Interface substitutions in a minibinder against a Nannocystis RNA polymerase alpha subunit C-terminal domain-containing protein

The surface that the binder covers runs from an acidic helical segment, through a short loop, to a helix that presents valine, tryptophan and asparagine side chains. It belongs to the target, an RNA polymerase alpha subunit C-terminal domain-containing protein from Nannocystis. The binder is a helical protein of 94 residues that meets this surface mainly through helix 4, with some help from helix 2. All structures and binding effects described here come from computation, not measurement.

Target sequence: MDERLDTLVEELEISVRSWNILHQAGIVYLGELVQWRPEDLLDRPSSGQKVVNELREYVTSLGFALGMELPEWKRPDGAPVARP

Starting binder sequence: SANAEAQKLFDEGVKMHRSIPNKGGTDEKERKFNQLADKLGGSYEEKIKILEAAAEKFKEAAKKEPSLARLRQIAKHYLMQLKQKLAAQKAANQ

Predicted complex (target, then binder):
Amino acid sequence: MDERLDTLVEELEISVRSWNILHQAGIVYLGELVQWRPEDLLDRPSSGQKVVNELREYVTSLGFALGMELPEWKRPDGAPVARP
Amino acid sequence: SANAEAQKLFDEGVKMHRSIPNKGGTDEKERKFNQLADKLGGSYEEKIKILEAAAEKFKEAAKKEPSLARLRQIAKHYLMQLKQKLAAQKAANQ
């Protein structure tokens, strides 16, 4: 299990607009973010293709992808994983 | 002091935040905050200390006024840019 998946979304080097979309969706950890598909993120209120492109590029730069299946990853705080 | 400047930036940021509607206002809030932060003088290192302290003040205030979490993120984004500028400055001075 890659420990970087435990990284808080509020600590990612992303735009404030992108952070706001993730925050409103209840996405708190990188491990949650990477399990969301691009189309699911696009459907969020105030979202747009620019936000989705930024997030895809960011997670790809770390060696991850949007839409990953991580059935054994759990939130460090024990709360339910945020899903679309 | 860095804390006194951070308190001033925090107070001005909260006042600005409350004057702008939350819905659809993130870009405007970021622009206005950046204008406030751009008025800080001193070295990048001094500005970084101020922004770190201001971000902590927003974090604590957000416990009672959750919409201030957005100002915290705005301040952290500005702080990230200051750190990048400091790193570039140090590289250029070598």

Each step is compared with the parent, meaning the best design up to that point. Substitutions are always in the binder, and target residues are identified as such.

Step 1. When Q84K is introduced into the starting design, predicted binding to the target is improved. Q84, in helix 4, has no lasting contact with the target, whereas K84 forms a salt bridge with target E13. Nearby, K76 gains a salt bridge with target E10 and R72 loses one with target E11. An added positive charge probably suits this acidic stretch. The variant becomes the parent.

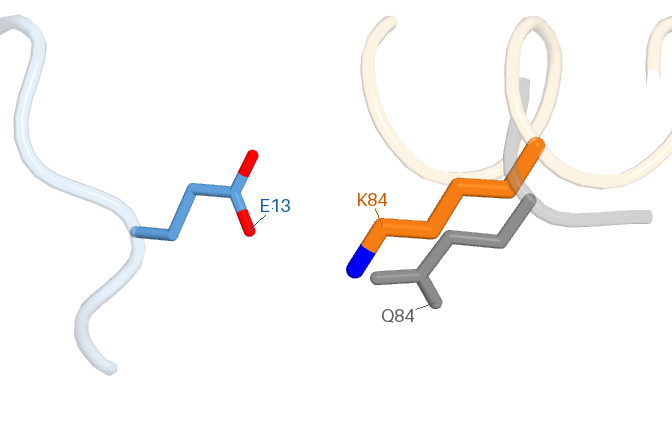
Q84K beside target E13, with the old side chain in gray, the new one in orange and the target residue in blue. Each close-up shows one of several predicted models, with close polar atoms joined by dashes; the text goes by what most predictions agree on, which may be fewer bonds.

Step 2. For I74T, the predicted effect on binding is neutral. I74, in helix 4, rests against target V16, which the smaller threonine only grazes. T26 also loses its contact with target V16, but R70 now meets target N20 and M80 meets target L12, which may compensate. The parent keeps I74.

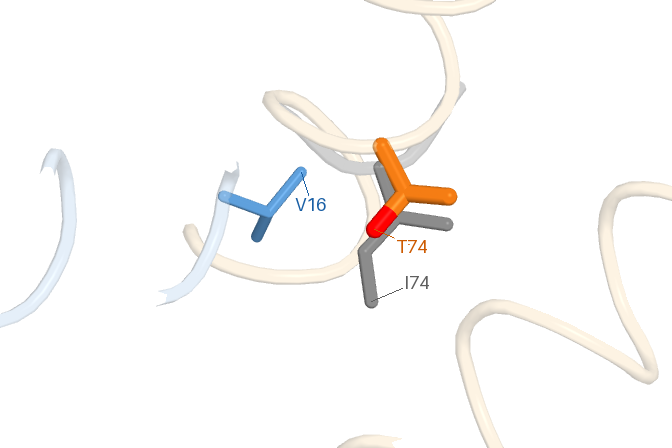
I74T shown with target V16.

Step 3. Introducing T26V gives an improvement in predicted binding. T26, in helix 2, lies against target V16, while V26 contacts both target V16 and N20, and R70 gains a hydrogen bond to target N20. Valine has nearly the shape of threonine, with a methyl in place of the hydroxyl, so the gain plausibly comes from a more nonpolar contact surface. T26V is carried forward with Q84K.

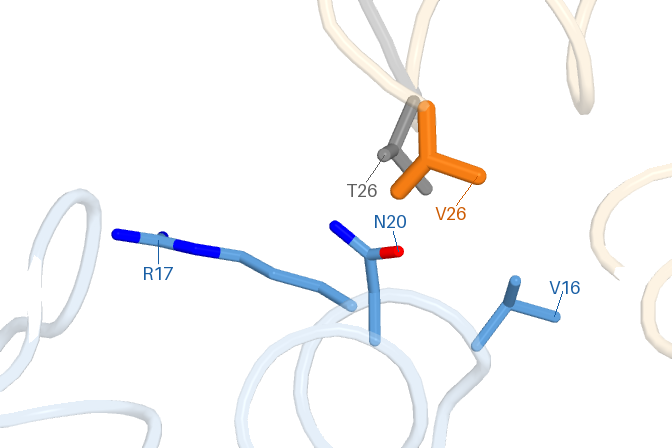
T26V shown with target V16, R17 and N20.

Step 4. In the K23E+A69P variant, binding is predicted to be about as strong as in the parent. Binder position 23 lies in a loop and makes no consistent target contact with either charge. In helix 4, A69 only brushes target W19, and proline makes similarly faint contact with target W19 and H23. The interface changes little, and neither substitution is kept.

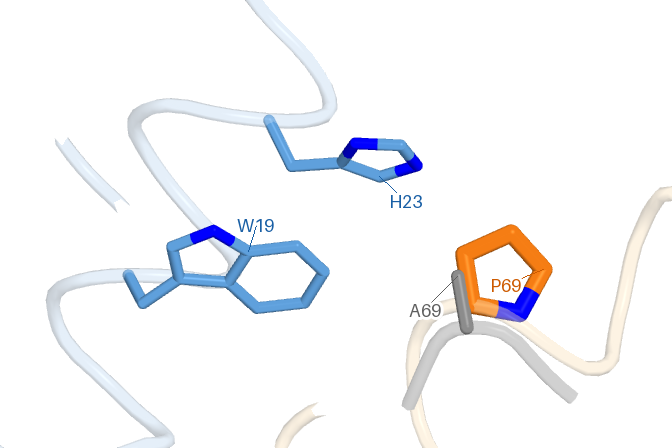
A69P shown with target W19 and H23.

Step 5. When K76F+K84Y is introduced into the parent, predicted binding is greatly weakened. K76, in helix 4, hydrogen bonds to the backbone of target E10 and forms a salt bridge with target E11, while K84 by now only skims target E13. The variant cannot be placed reliably on the target. Trading two positive charges for aromatic rings beside these glutamates is a likely cause, although the two effects cannot be separated. Both lysines stay.

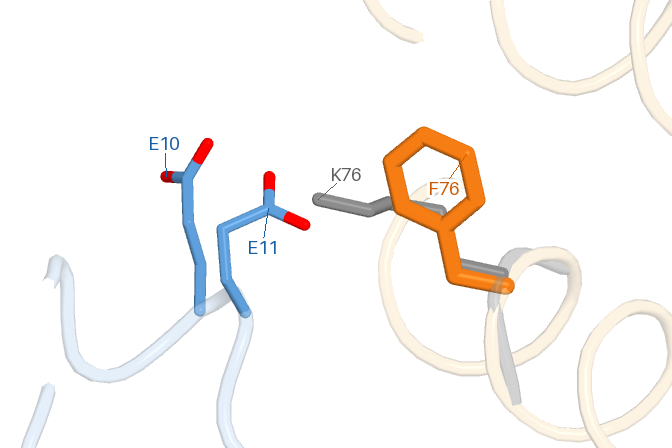
K76F shown with target E10 and E11, with the variant superimposed on the parent's pose.

Step 6. For Q73I, the predicted effect on binding is strongly unfavorable. Q73, in helix 4, hydrogen bonds to the backbone of target E10 and lies against target E10 and W19. Isoleucine, whose side chain cannot hydrogen bond, keeps only the tryptophan contact. K76 also loses its bond to the target E10 backbone, and V26 leaves target V16. The glutamine amide appears to anchor the helix, and it is retained.

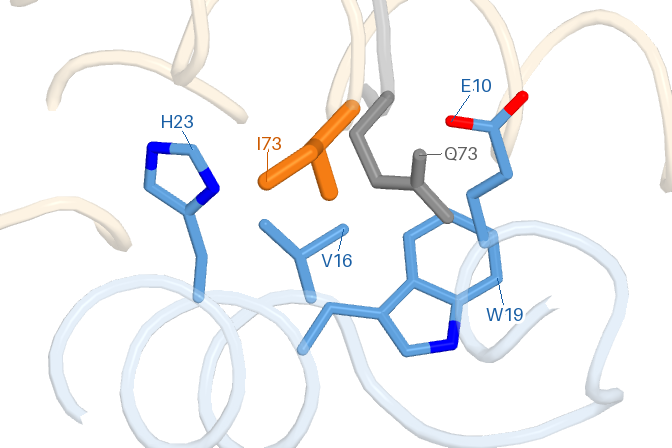
Q73I shown with target E10, V16, W19 and H23.

Step 7. Introducing I74M gives a steep decline in predicted binding. Methionine contacts target V16 as isoleucine does, but V26 loses its contact with that residue. The longer, more flexible chain may disturb the fit of helices 2 and 4 around it, though the contacts hardly account for so large a loss. The parent is unchanged.

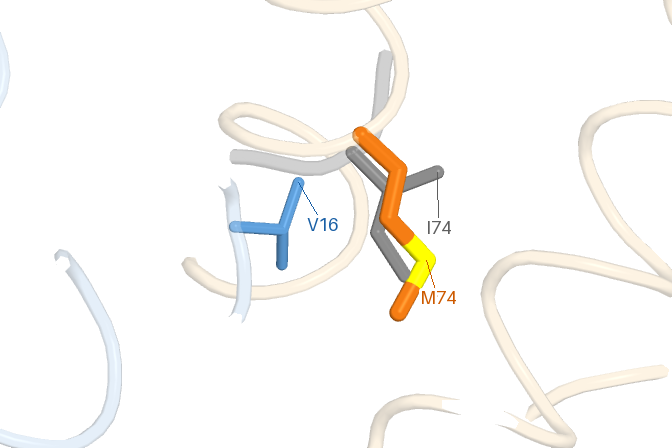
I74M shown with target V16.

Step 8. In the D27N+R72Y variant, binding is predicted to be far weaker than in the parent. D27, in helix 2, makes marginal contact with target R17, and R72, in helix 4, forms a salt bridge with target E10. No dependable binding arrangement emerges for the variant. Each substitution removes a charge that complements the target, so either or both may be responsible. Neither is kept.

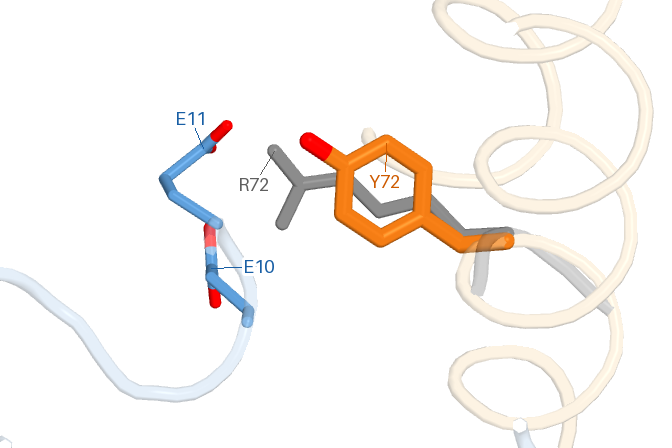
R72Y shown with target E10 and E11, with the variant superimposed on the parent's pose.

Step 9. When I74R+H77F is introduced into the parent, predicted binding is weakened. Both original helix 4 residues contact target V16. R74 still does, but F77 lies against target I14 and S15, and the binder shifts. Q73 gains hydrogen bonds to the backbone of target L12 and I14 and a contact with target V16. In exchange, V26 leaves target N20, E30 leaves target V16, and R72 loses its salt bridge with target E10. The bulkier pair seems to force a less favorable seating and is not carried forward.

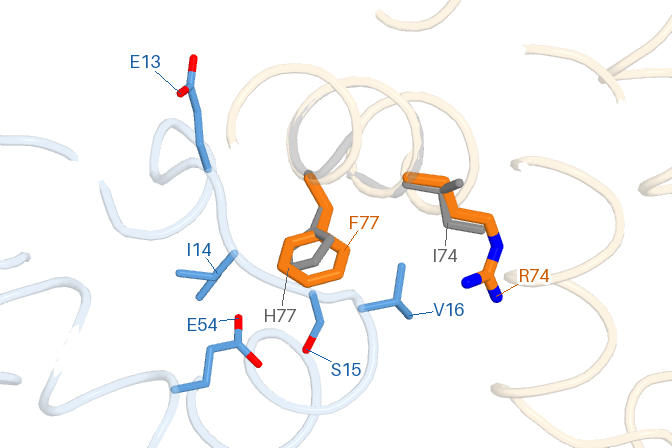
I74R+H77F shown with target E13, I14, S15, V16 and E54, with the parent superimposed on the new pose.

Step 10. For A69I+R70G, the predicted effect on binding is favorable. I69 settles against target W19, which alanine scarcely reaches. Its neighbor G70 gives up the arginine's hydrogen bond to target N20 and most of its contact with target W19. Elsewhere, K59 gains a salt bridge with target E11, R72 trades its salt bridge with target E10 for a hydrogen bond to that residue's backbone, and K76 moves its backbone bond from target E10 to L12. V26 loses contact with target V16. Hydrophobic packing of isoleucine on the indole ring is a plausible source of the gain, but neither substitution is tested alone. Both enter the parent.

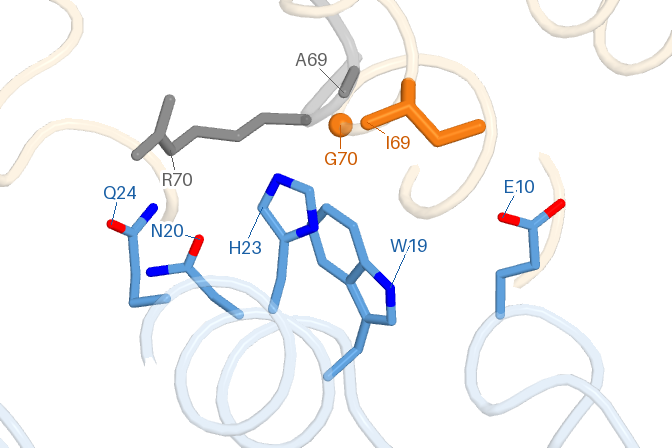
A69I+R70G shown with target E10, W19, N20, H23 and Q24.

Step 11. Introducing K59R+I74R gives a large decline in predicted binding. In the parent, K59 of helix 3 pairs with target E11 and I74 rests on target V16, whereas the variant has no well-defined position on the target. K59R preserves the charge, so a long, charged side chain at the nonpolar contact of position 74 is the likelier problem. That fits step 9, although neither step isolates I74R. The pair is dropped.

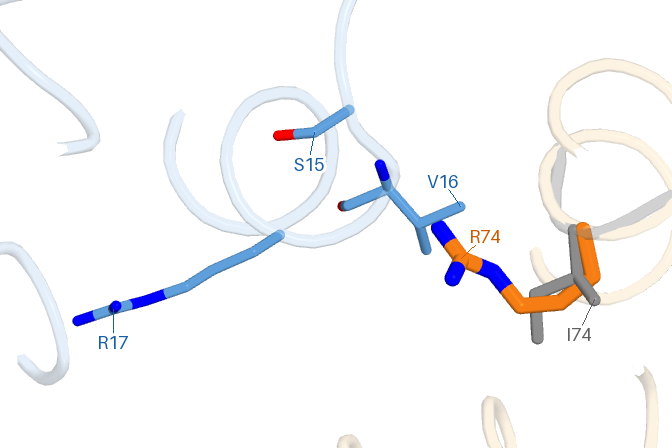
I74R shown with target S15, V16 and R17, with the variant superimposed on the parent's pose.

Step 12. In the H77T variant, binding is predicted to be weaker than in the parent. Histidine and threonine both contact target V16, so the contacts do not explain the difference. The imidazole ring may simply cover the valine better than a short side chain can. H77 stays.

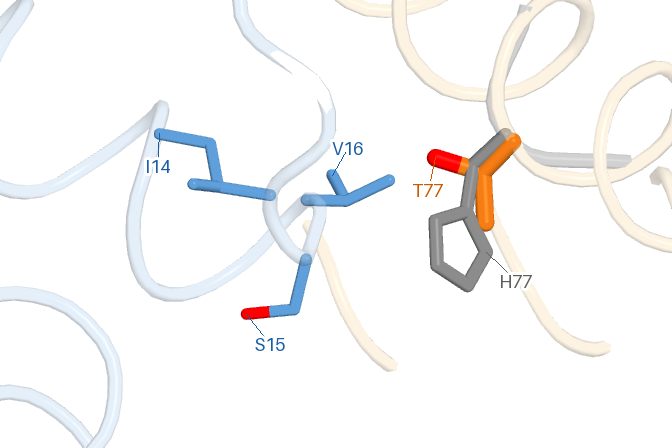
H77T shown with target I14, S15 and V16.

Step 13. When I69K is introduced into the parent, predicted binding is severely weakened. I69 lies against target W19, and with lysine in its place the complex can no longer be modelled with confidence. This single substitution suggests that the tryptophan needs a nonpolar partner here, and that added positive charge does not help everywhere. I69 is retained.

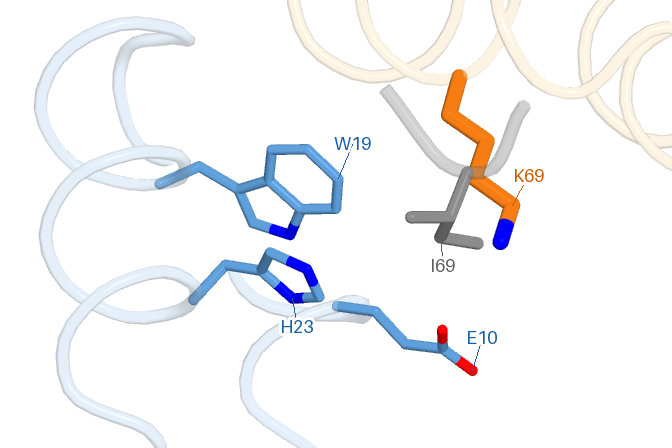
I69K shown with target E10, W19 and H23.

Step 14. For K59N, the predicted effect on binding is neutral. Asparagine loses the salt bridge with target E11 and forms no stable contact of its own. R72 also loses its bridge to target E11, and R72 and K76 give up their hydrogen bonds to the target backbone. However, both form salt bridges with target E10, and I69 gains contact with target H23. The charged network seems able to rearrange around this loss. The parent keeps K59.

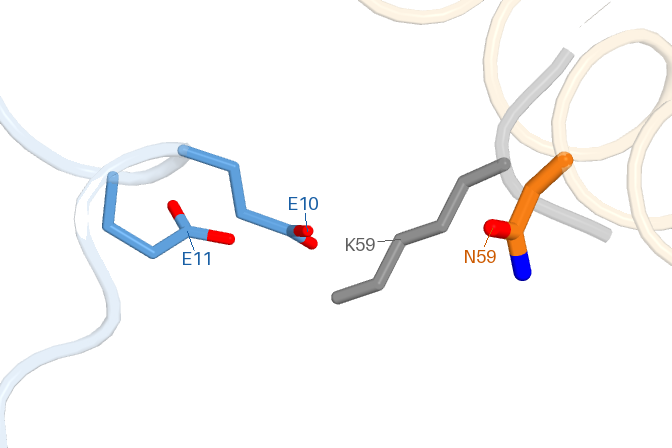
K59N shown with target E10 and E11.

Step 15. Introducing V26T gives a sharp decline in predicted binding. V26 sits against target N20, whereas threonine only grazes target V16 and N20. A new hydrogen bond from K76 to the backbone of target E11 does not make up the difference. This reversal agrees with step 3 in favoring a methyl over a hydroxyl, and V26 stays.

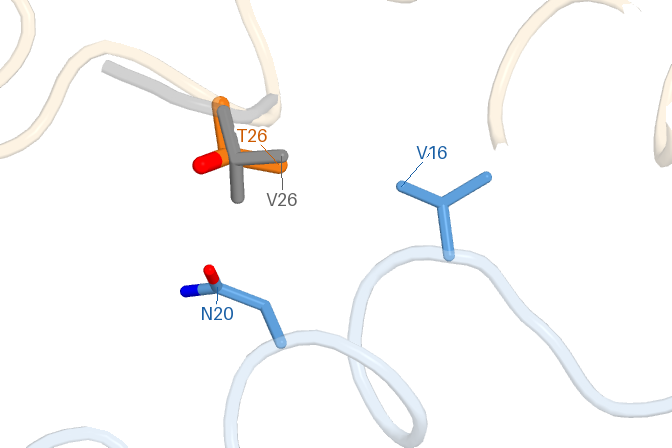
V26T shown with target V16 and N20.

Step 16. In the I69F+M80T variant, binding is predicted to be much weaker than in the parent. F69 keeps the contact with target W19 and adds one with target E10. Further along helix 4, M80 lies against target E13, which the shorter threonine hardly reaches. V26 loses target N20, and K59 loses its salt bridge with target E11. The larger ring, the lost methionine contact or both may be at fault. Neither substitution is kept.

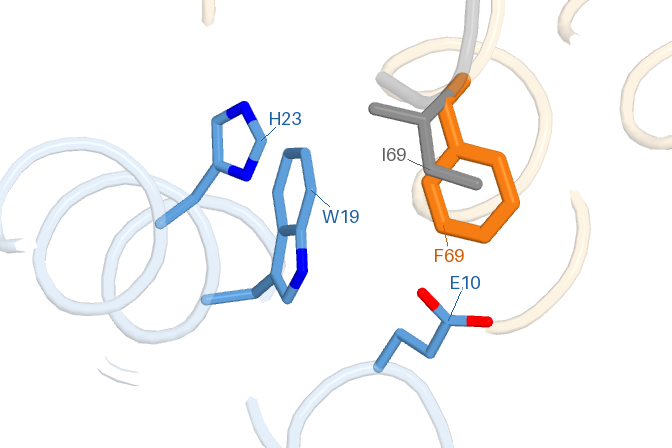
I69F shown with target E10, W19 and H23.

Step 17. When V26A is introduced into the parent, predicted binding is greatly weakened. Alanine retains only a trace of valine's contact with target N20. Taken with the threonine results, this suggests that position 26 needs sufficient bulk as well as nonpolar character. The parent is unchanged.

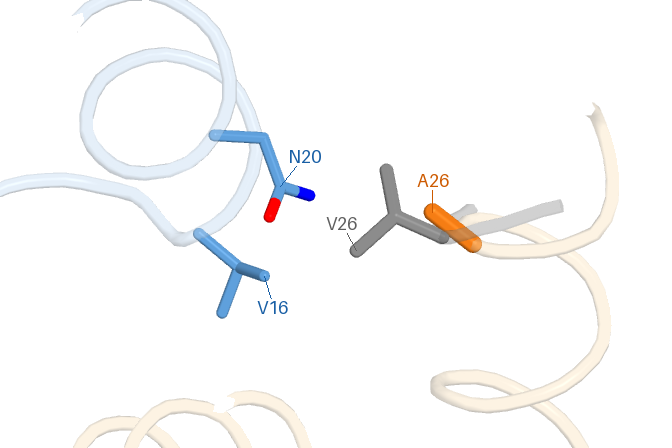
V26A shown with target V16 and N20.

Step 18. For Q73Y, the predicted effect on binding is strongly unfavorable. Tyrosine contacts target E10, V16 and W19 and hydrogen bonds to the backbone of target L12 and I14, but lacks glutamine's bond to the target E10 backbone. R72 and K76 gain salt bridges with target E10 and E11, respectively, and H77 bonds to the target I14 backbone. Against this, I69 loses target W19, K59 loses target E11, and R72 loses its backbone bond. The ring apparently displaces interactions worth more than those it adds, and Q73 is retained.

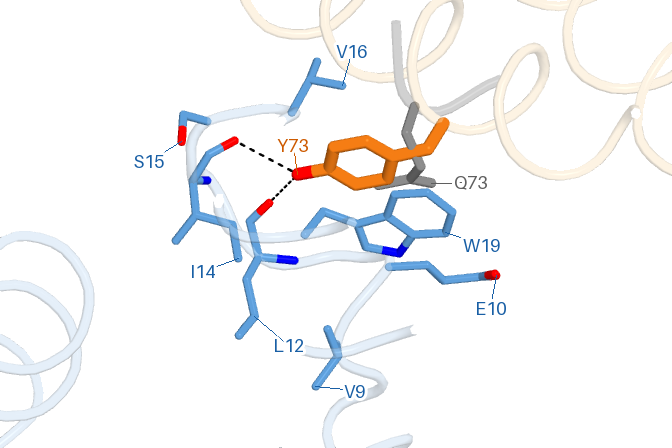
Q73Y shown with target E10, L12, I14, V16 and W19.

Step 19. Introducing Q73I, now in a parent carrying A69I+R70G, gives a large decline in predicted binding. Isoleucine contacts target E10, V16 and W19, but the hydrogen bond to the target E10 backbone is gone. R72 swaps its backbone bond for a salt bridge with target E10, K76 moves its backbone bond from target L12 to E10, and K59 loses target E11. As in step 6, nonpolar contact seems unable to replace the amide. The parent is unchanged.

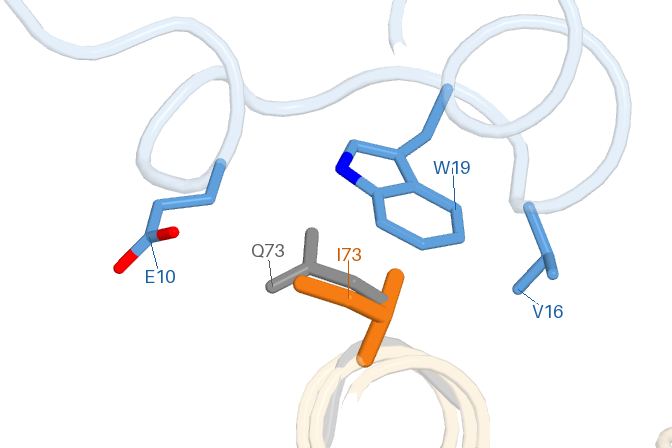
Q73I shown with target E10, V16 and W19.

The best design overall is that of step 10, which carries T26V+A69I+R70G+Q84K. It is predicted to bind far better than the starting design, and its interface is modelled with confidence.

Final binder sequence: SANAEAQKLFDEGVKMHRSIPNKGGVDEKERKFNQLADKLGGSYEEKIKILEAAAEKFKEAAKKEPSLIGLRQIAKHYLMQLKKKLAAQKAANQ

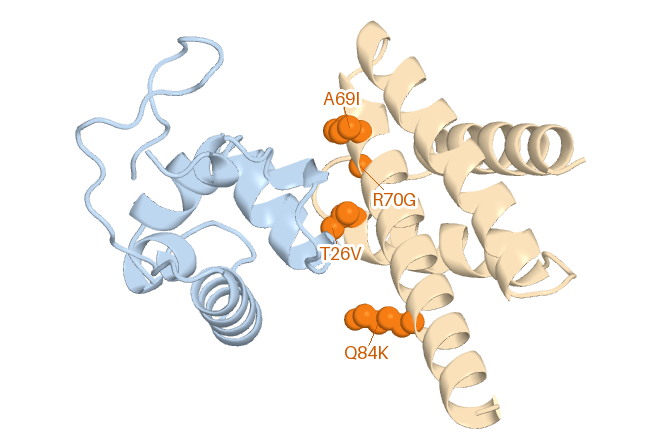
The whole final complex, with the target in pale blue, the binder in pale orange and the side chains that differ from the start as orange spheres.

The predictions favor a binder that combines a polar anchor with closely fitted packing. The anchor is glutamine at position 73, hydrogen bonded to the backbone of target E10. Around it, the favored side chains are valine at 26 against target N20, isoleucine at 69 (accompanied by glycine at 70) against target W19, and isoleucine at 74 and histidine at 77, which join E30 around target V16. M80 covers target E13. Toward the target's glutamates, the predictions favor positive side chains. R72 and K76 engage target E10 to L12, although each is replaced only in a paired substitution. Lysine at 84 helps when introduced but has no firm contact in the final model, and the charge at 59 is dispensable.

The predictions disfavor isoleucine or tyrosine at 73, a smaller or more polar residue at 26, lysine at 69 and threonine at 77. They also argue against longer side chains at 74, where the smaller threonine is tolerated, and against aromatic replacements for the basic residues facing the glutamates. Added contacts do not by themselves improve predicted binding, particularly when they displace the anchor or the packing around it.